The target is a YCII-related domain-containing protein from Actinomycetes, and the sequence used here may be just one domain of it. Its binding site is a mostly helical surface where hydrophobic side chains lie among charged ones, many of them acidic.

Target sequence: MSIYAVTYLYADDTALKDRHRPEHREFLGALHAEGTLLASGPYTDEDGGALLILQGEGTAAEVLSVLDPDPFRREGVVLERSIRPWNVVIGGFGTA

The starting binder, a 112-residue nanobody (VHH): EVQLVESGGGLVQAGGSLRLSCVASGITRNSYFMAWYRQPPGNERDWVATIVGSRPFEADSVKGRFTVSRDNAKNTLYLQMNSLEPEDTATYYCWDAKRSIWGQGTLVTVSS

Computed backbone of the complex, before any changes:
């Protein structure tokens, strides 16, 4: 099981985000409850976006596909997604 | 070894219905996170539906027509497909997201 950092780039459309945020959080909450999503949250700078920390098996592309149902992706809140494998050296999610 | 086997595909007329099944073997229970994808002829694989626990998510293109569900006692994932259209013609794949295992696929052909 490997850990990945996913970055969302958001569209500059606060109303669209607000409209879909409840369903987006419900989806991510389900992923967190079952253990695939370890943490997520928006970046607080001016560029707009979010970091999501996932764990999973398979390729990076397959791990990213876990997020395909996200209402933020489907409704155009997310303009781009990127994924990078991430090695936790200090701290961690799960067993340290 | 864990394997996923899809079944229930076939030829159906437009407006018809099919129910696909995906049976997992080699495990005592299904992953919490299971999905259906489809690959139309000559095209890339597209997301169709996902179930996380008992909570379904369906792609906009199939919402209202397709329903994903599961029977945990039988380690089986289902896709009920109603009001089928020729554009639904594809090979349908079951995906265990947590184990990252794909099934072999079942062909659905919708004729006009």
């Amino acid at each position: 099981m490997s850990i990945y950092a996913v970055t969302y780039l958001y569209a500059d459309d606060t109303a669209l985000k607000d409209r879909h945020r409840p369903e987006h959080r419900e989806f991510l909450g389900a992923l967190h409850a079952e253990g695939t999503l370890l943490a997520s949250g928006p970046y607080t700078d001016e560029d707009g976006g979010a970091l999501l920390i996932l764990q999973g098996e398979g390729t990076a592309a397959e791990v990213l596909s876990v997020l395909d149902p996200d209402p933020f992706r489907r409704e155009g809140v997310v303009l781009e997604r990127s994924i990078r494998p991430w090695n936790v050296v200090i701290g961690g999610f799960g067993t340290a | 070894e864990v394997q996923l086997v899809e079944s229930g595909g076939g030829l159906v007329q437009a407006g018809g219905s099919l129910r696909l099944s995906c049976v997992a073997s080699g495990i005592t229970r299904n992953s919490y996170f299971m999905a259906w994808y489809r690959q139309p002829p000559g095209n890339e694989r597209d997301w169709v539906a996902t179930i996380v626990g008992s909570r379904p998510f369906e792609a906009d293109s199939v919402k209202g027509r397709f329903t994903v569900s599961r029977d945990n006692a039988k380690n089986t994932l289902y896709l009920q497909m109603n009001s089928l259209e020729p554009e639904d013609t594809a090979t349908y794949y079951c995906w265990d997201a947590k184990r990252s295992i794909w099934g072999q696929g079942t062909l659905v052909t919708v004729s006009s």

All structures and binding effects described here are computed, not measured. Residues are numbered sequentially along each chain, not by an antibody scheme.

At the start, the nanobody uses both its binding loops (CDR1 to CDR3) and its framework. In the framework, Y37 hydrogen-bonds to target D68 and the backbone of target S65, while W47 rests against target D68, P69 and R74. Binder D60 forms a salt bridge with target R74, and binder W102 hydrogen-bonds to target E62.

Substitutions are always in the binder. Each design is made from, and compared with, the parent sequence, meaning the best one so far.

## Design 1

Problem: Y32 in CDR1 lies against target E34, and W95 in CDR3 covers target E62, S65 and V66. What follows from Y to W at position 32 with W to A at position 95?

Solution: The design ranks lower and is dropped. It has no reliable bound structure. Alanine probably leaves a gap where the broad indole sat, though either substitution could be responsible.

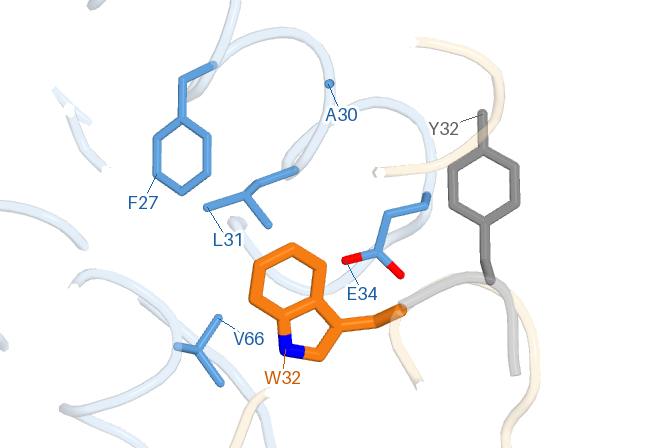
Y to W at position 32, with the old side chain gray, the new one orange, and target F27, A30, L31, E34 and V66 blue. Only one of the repeated predictions is pictured each time, with dashes for its possible hydrogen bonds; the description keeps to bonds found in a majority of the models.

## Design 2

Problem: T50 in CDR2 sits against target P69. How does T to F at position 50 fare?

Solution: It is predicted to diminish binding sharply, so T50 stays. The model cannot place the binder with confidence. Aromatic rings often stack well on proline, but this spot may lack the room.

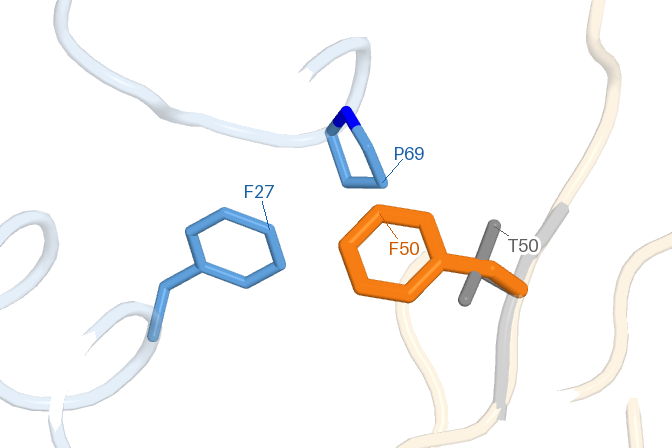
T to F at position 50, overlaid on the parent sequence's pose, with target F27 and P69.

## Design 3

Problem: Binder E58 in CDR2 grazes target R74, while W95 covers target E62, S65 and V66. What is the effect of E to G at position 58 with W to H at position 95?

Solution: The predicted effect is strongly negative, and neither is kept. No dependable complex emerges. Histidine offers less hydrophobic surface than tryptophan, and glycine may loosen the backbone, but their effects cannot be separated.

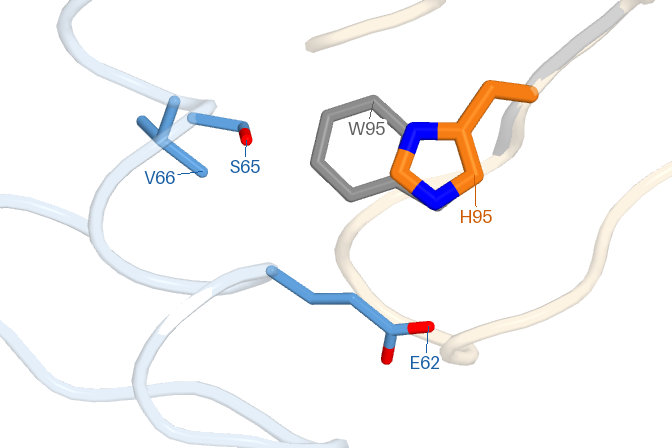
W to H at position 95, overlaid on the parent sequence's pose, with target E62, S65 and V66.

## Design 4

Problem: In CDR3, W95 lies along the helix bearing target E62, S65 and V66, and K98 brushes target E57. What happens with W to R at position 95 and K to T at position 98?

Solution: The design is far less likely to bind, by the model, and is set aside. Its placement is uncertain. Arginine might seem suited to target E62, but losing the indole plausibly costs more, and T98 may contribute.

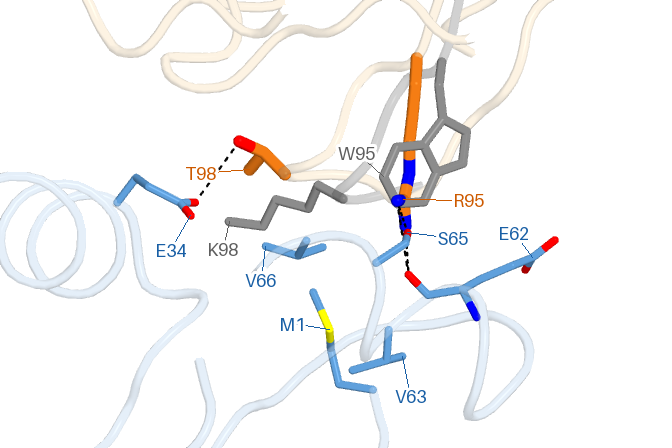
W to R at position 95 and K to T at position 98, with target M1, E34, E62, V63, S65 and V66.

## Design 5

Problem: T50, next to target P69, is branched like isoleucine. What does T to I at position 50 do?

Solution: It ranks far lower, and threonine remains. There is no trustworthy structure to inspect. Since phenylalanine also fares poorly, the position may need threonine's small size, its hydroxyl, or both.

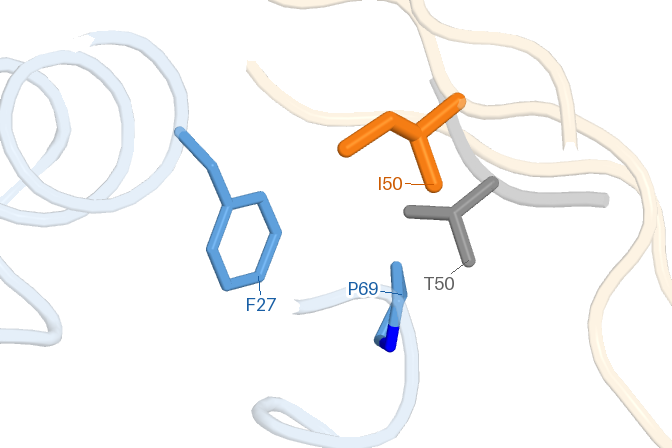
T to I at position 50, with target F27 and P69.

## Design 6

Problem: T28 in CDR1 has no lasting contact with the target. Does T to D at position 28 matter?

Solution: Predicted binding is essentially unchanged, and the parent sequence stands. D28 also finds no steady partner, so its charge is probably too far from the acidic site to count.

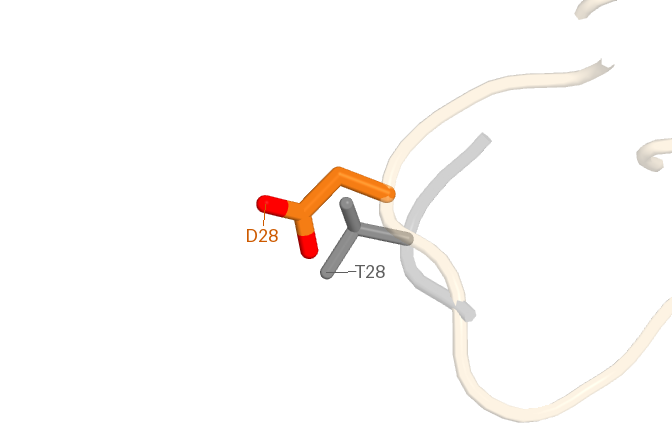
T to D at position 28, with no target residue near enough to draw.

## Design 7

Problem: Binder F57 in CDR2 rests on target F27 and P69, and A97 in CDR3 just reaches target V66. What comes of F to R at position 57 with A to V at position 97?

Solution: The pair is predicted to diminish binding greatly and is discarded. The model settles on no clear arrangement. Arginine may suit the hydrophobic patch poorly, valine may crowd its neighbours, or both.

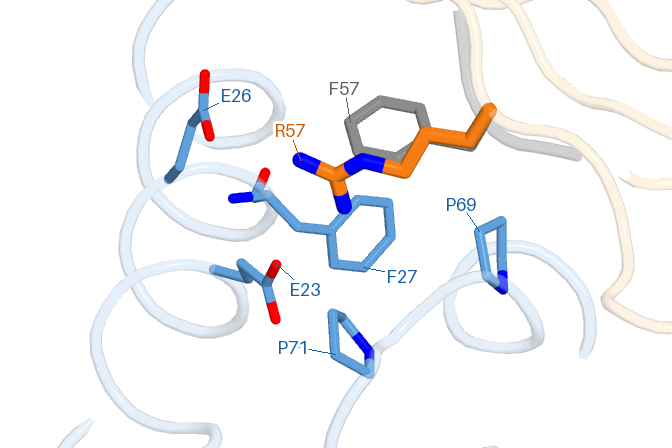
F to R at position 57, overlaid on the parent sequence's pose, with target E23, E26, F27, P69 and P71.

## Design 8

Problem: Binder Y32 leans on target E34. How does removing its hydroxyl, by Y to F at position 32, affect the ranking?

Solution: The design ranks about level, so Y32 stays. F32 makes the same contact with target E34, suggesting that the hydroxyl adds little.

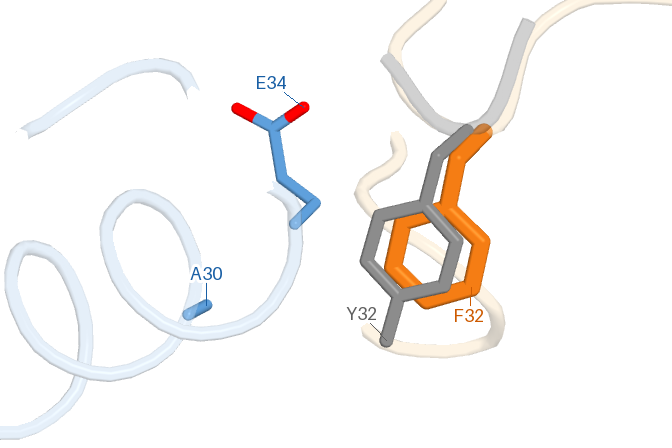
Y to F at position 32, with target A30 and E34.

## Design 9

Problem: Binder A97 makes only glancing contact with target V66. What does A to K at position 97 bring?

Solution: The predicted effect is negative, and alanine is retained. The bound geometry is unresolved. Despite the acidic surface nearby, a long, charged side chain may not fit beside target V66.

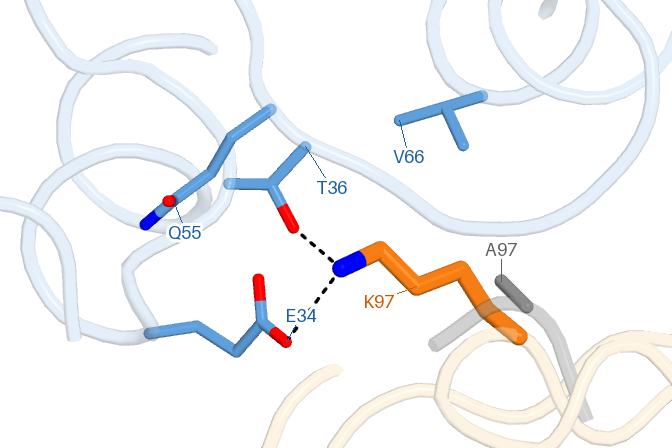
A to K at position 97, with target E34, T36, Q55 and V66.

## Design 10

Problem: In CDR3, K98 skims target E57, while S100 sits against that residue and hydrogen-bonds to target E62. How do K to R at position 98 and S to N at position 100 fare together?

Solution: The design ranks far lower and is not kept. No reliable complex is predicted. Both substitutions preserve charge but add bulk, which might disturb the loop or its bond to target E62.

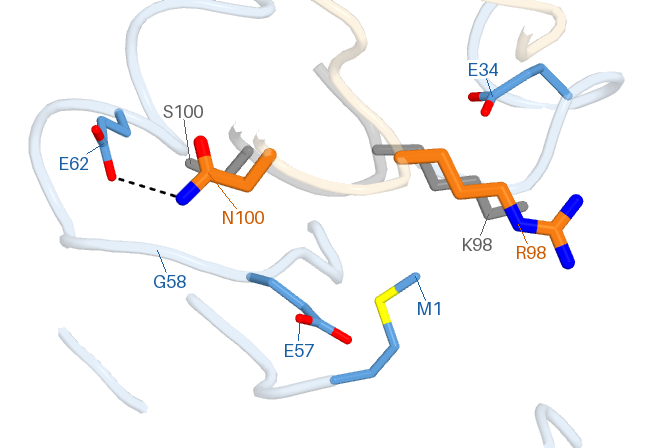
S to N at position 100 and K to R at position 98, with target M1, E34, E57, G58 and E62.

## Design 11

Problem: The ring of binder F57 meets target F27 and P69. What results from F to Y at position 57?

Solution: It is predicted to boost binding, and this design becomes the parent sequence. Y57 keeps both contacts, and the backbone of binder E58 gains a hydrogen bond to target R74. Tyrosine may preserve the ring packing while subtly repositioning the neighbouring backbone.

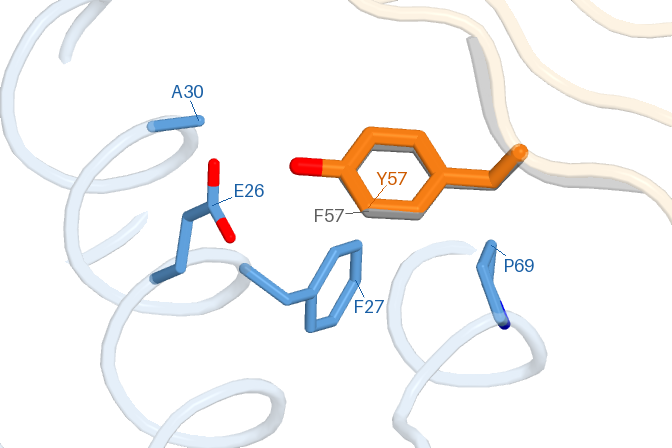
F to Y at position 57, with target E26, F27, A30 and P69.

## Design 12

Problem: Binder Y57 now lies on target F27 and P69. What does Y to Q at position 57 do?

Solution: By the model, this design is much less likely to bind, so Y57 stays. Its position on the target is unclear. Polarity alone apparently cannot replace a flat ring against phenylalanine and proline.

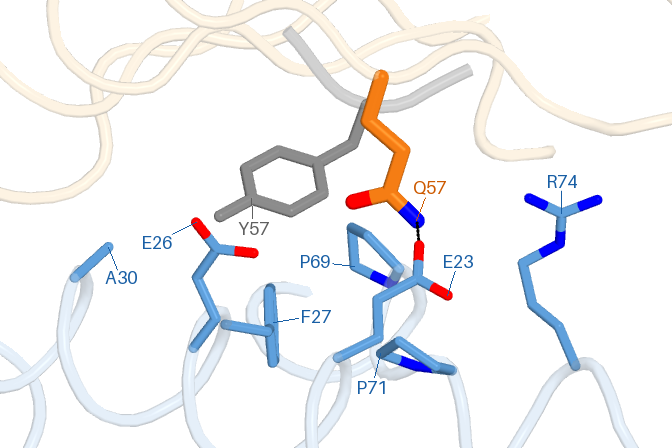
Y to Q at position 57, with target E23, E26, F27, A30, P69, P71 and R74.

## Design 13

Problem: Binder T50 and Y57 both touch target P69, and Y57 also meets target F27. What follows from T to M at position 50 with Y to F at position 57?

Solution: The predicted effect is strongly negative, and the parent sequence stands. No convincing complex forms in the model. Undoing design 11 probably explains only part of the drop, pointing again to a larger residue at position 50.

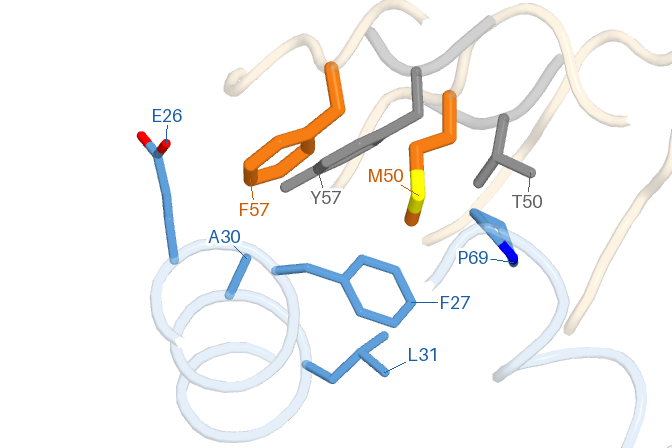
Y to F at position 57 and T to M at position 50, with target E26, F27, A30, L31 and P69.

## Design 14

Problem: F33 in CDR1 nestles against target L31 and V66, and R55 in CDR2 lightly touches target E26 and A30. What is the effect of F to Y at position 33 with R to L at position 55?

Solution: The design ranks far higher and becomes the parent sequence. Y33 keeps its packing and adds a hydrogen bond to the backbone of target V66. L55 settles against target E26, while binder E58 loses its backbone bond to target R74. The hydroxyl may anchor the ring, and leucine may suit the nonpolar stem of glutamate, but neither substitution is tested alone.

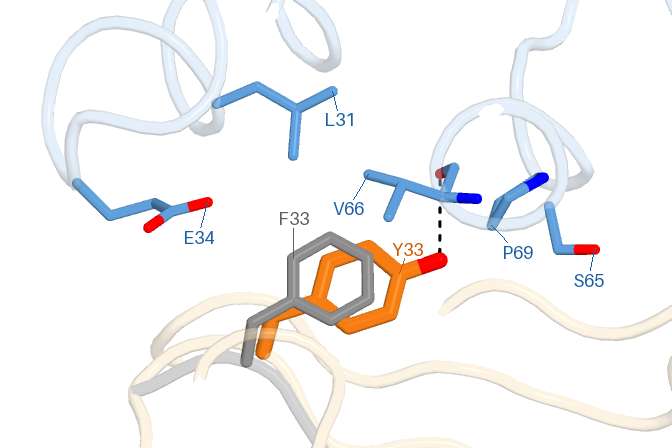
F to Y at position 33, with target L31, E34, S65, V66 and P69.

## Design 15

Problem: Binder Y33 touches target L31 and V66 and bonds to the latter's backbone, while binder E58 grazes target R74. What happens with Y to L at position 33 and E to T at position 58?

Solution: The predicted effect is neutral, and the parent sequence is retained. L33 keeps the packing without the hydrogen bond, and T58 still only brushes target R74. Binder L55 leaves target E26, but V52 gains contact with target L31 and K98 forms a salt bridge with target E34. These gains may offset the losses.

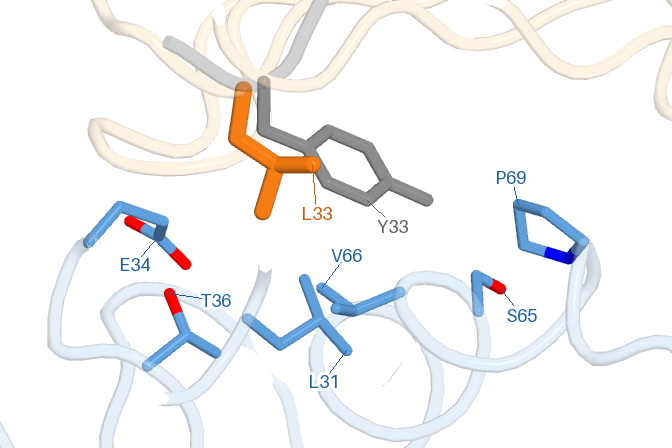
Y to L at position 33, with target L31, E34, T36, S65, V66 and P69.

## Design 16

Problem: Binder Y33 engages target L31 and V66, and S100 touches target E57 and bonds to target E62. How do Y to I at position 33 and S to T at position 100 fare?

Solution: They are predicted to diminish binding and are dropped. I33 touches target L31 and E34 but loses V66, while T100 meets target E57 and G58 without bonding to E62. Binder L55 also leaves target E26. Binder V52 gains target L31, and the E58 backbone bonds to target R74 again, apparently too little to compensate. Either substitution could carry the cost.

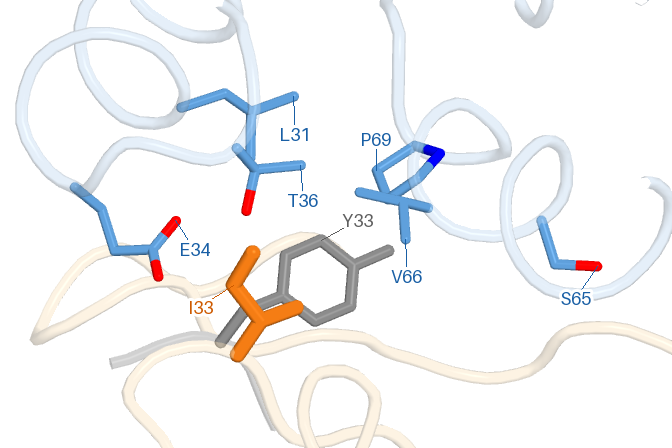
Y to I at position 33, with target L31, E34, T36, S65, V66 and P69.

## Design 17

Problem: Binder Y32 rests on target E34, and P56 in CDR2 has no consistent target partner. What comes of Y to S at position 32 with P to T at position 56?

Solution: The design is more likely to bind, by the model, and both substitutions are kept. S32 still touches target E34 and T56 finds no steady partner, so the contacts do not explain the gain.

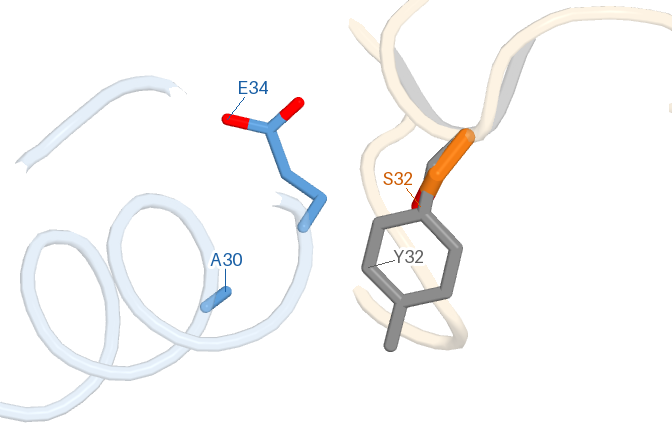
Y to S at position 32, with target A30 and E34.

## What the target wants

Design 17 is the best overall, ranking far above the start with a confidently predicted interface. It carries S32, Y33, L55, T56 and Y57.

Final sequence: EVQLVESGGGLVQAGGSLRLSCVASGITRNSSYMAWYRQPPGNERDWVATIVGSLTYEADSVKGRFTVSRDNAKNTLYLQMNSLEPEDTATYYCWDAKRSIWGQGTLVTVSS

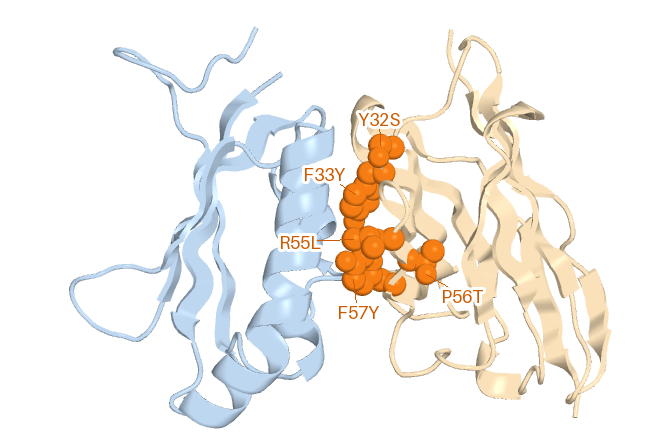
The final complex, with the target pale blue, the binder pale orange, and side chains that differ from the start as orange spheres.

The predictions favor rings over the target's hydrophobic residues: tyrosine at binder position 57 on target F27 and P69, tryptophan at 95 on the helix around target V66, and tyrosine at 33 on target L31 and V66. Leucine at 33 is tolerated, at least alongside T58. Every design replacing W95 ranks lower, though each carries a second substitution.

Beside these rings, the predictions favor small binder residues: T50, A97 and, less certainly, S100 with its bond to target E62. S32, L55 and T56 arrive in paired substitutions, so their individual value is unknown. Framework Y37, W47, D60 and W102 hold the same contacts in the final design as at the start and are never varied.

The predictions argue against enlarging position 50, removing the ring at 57 or the indole at 95, and adding positive charge near the hydrophobic contacts merely because the surrounding target surface is acidic.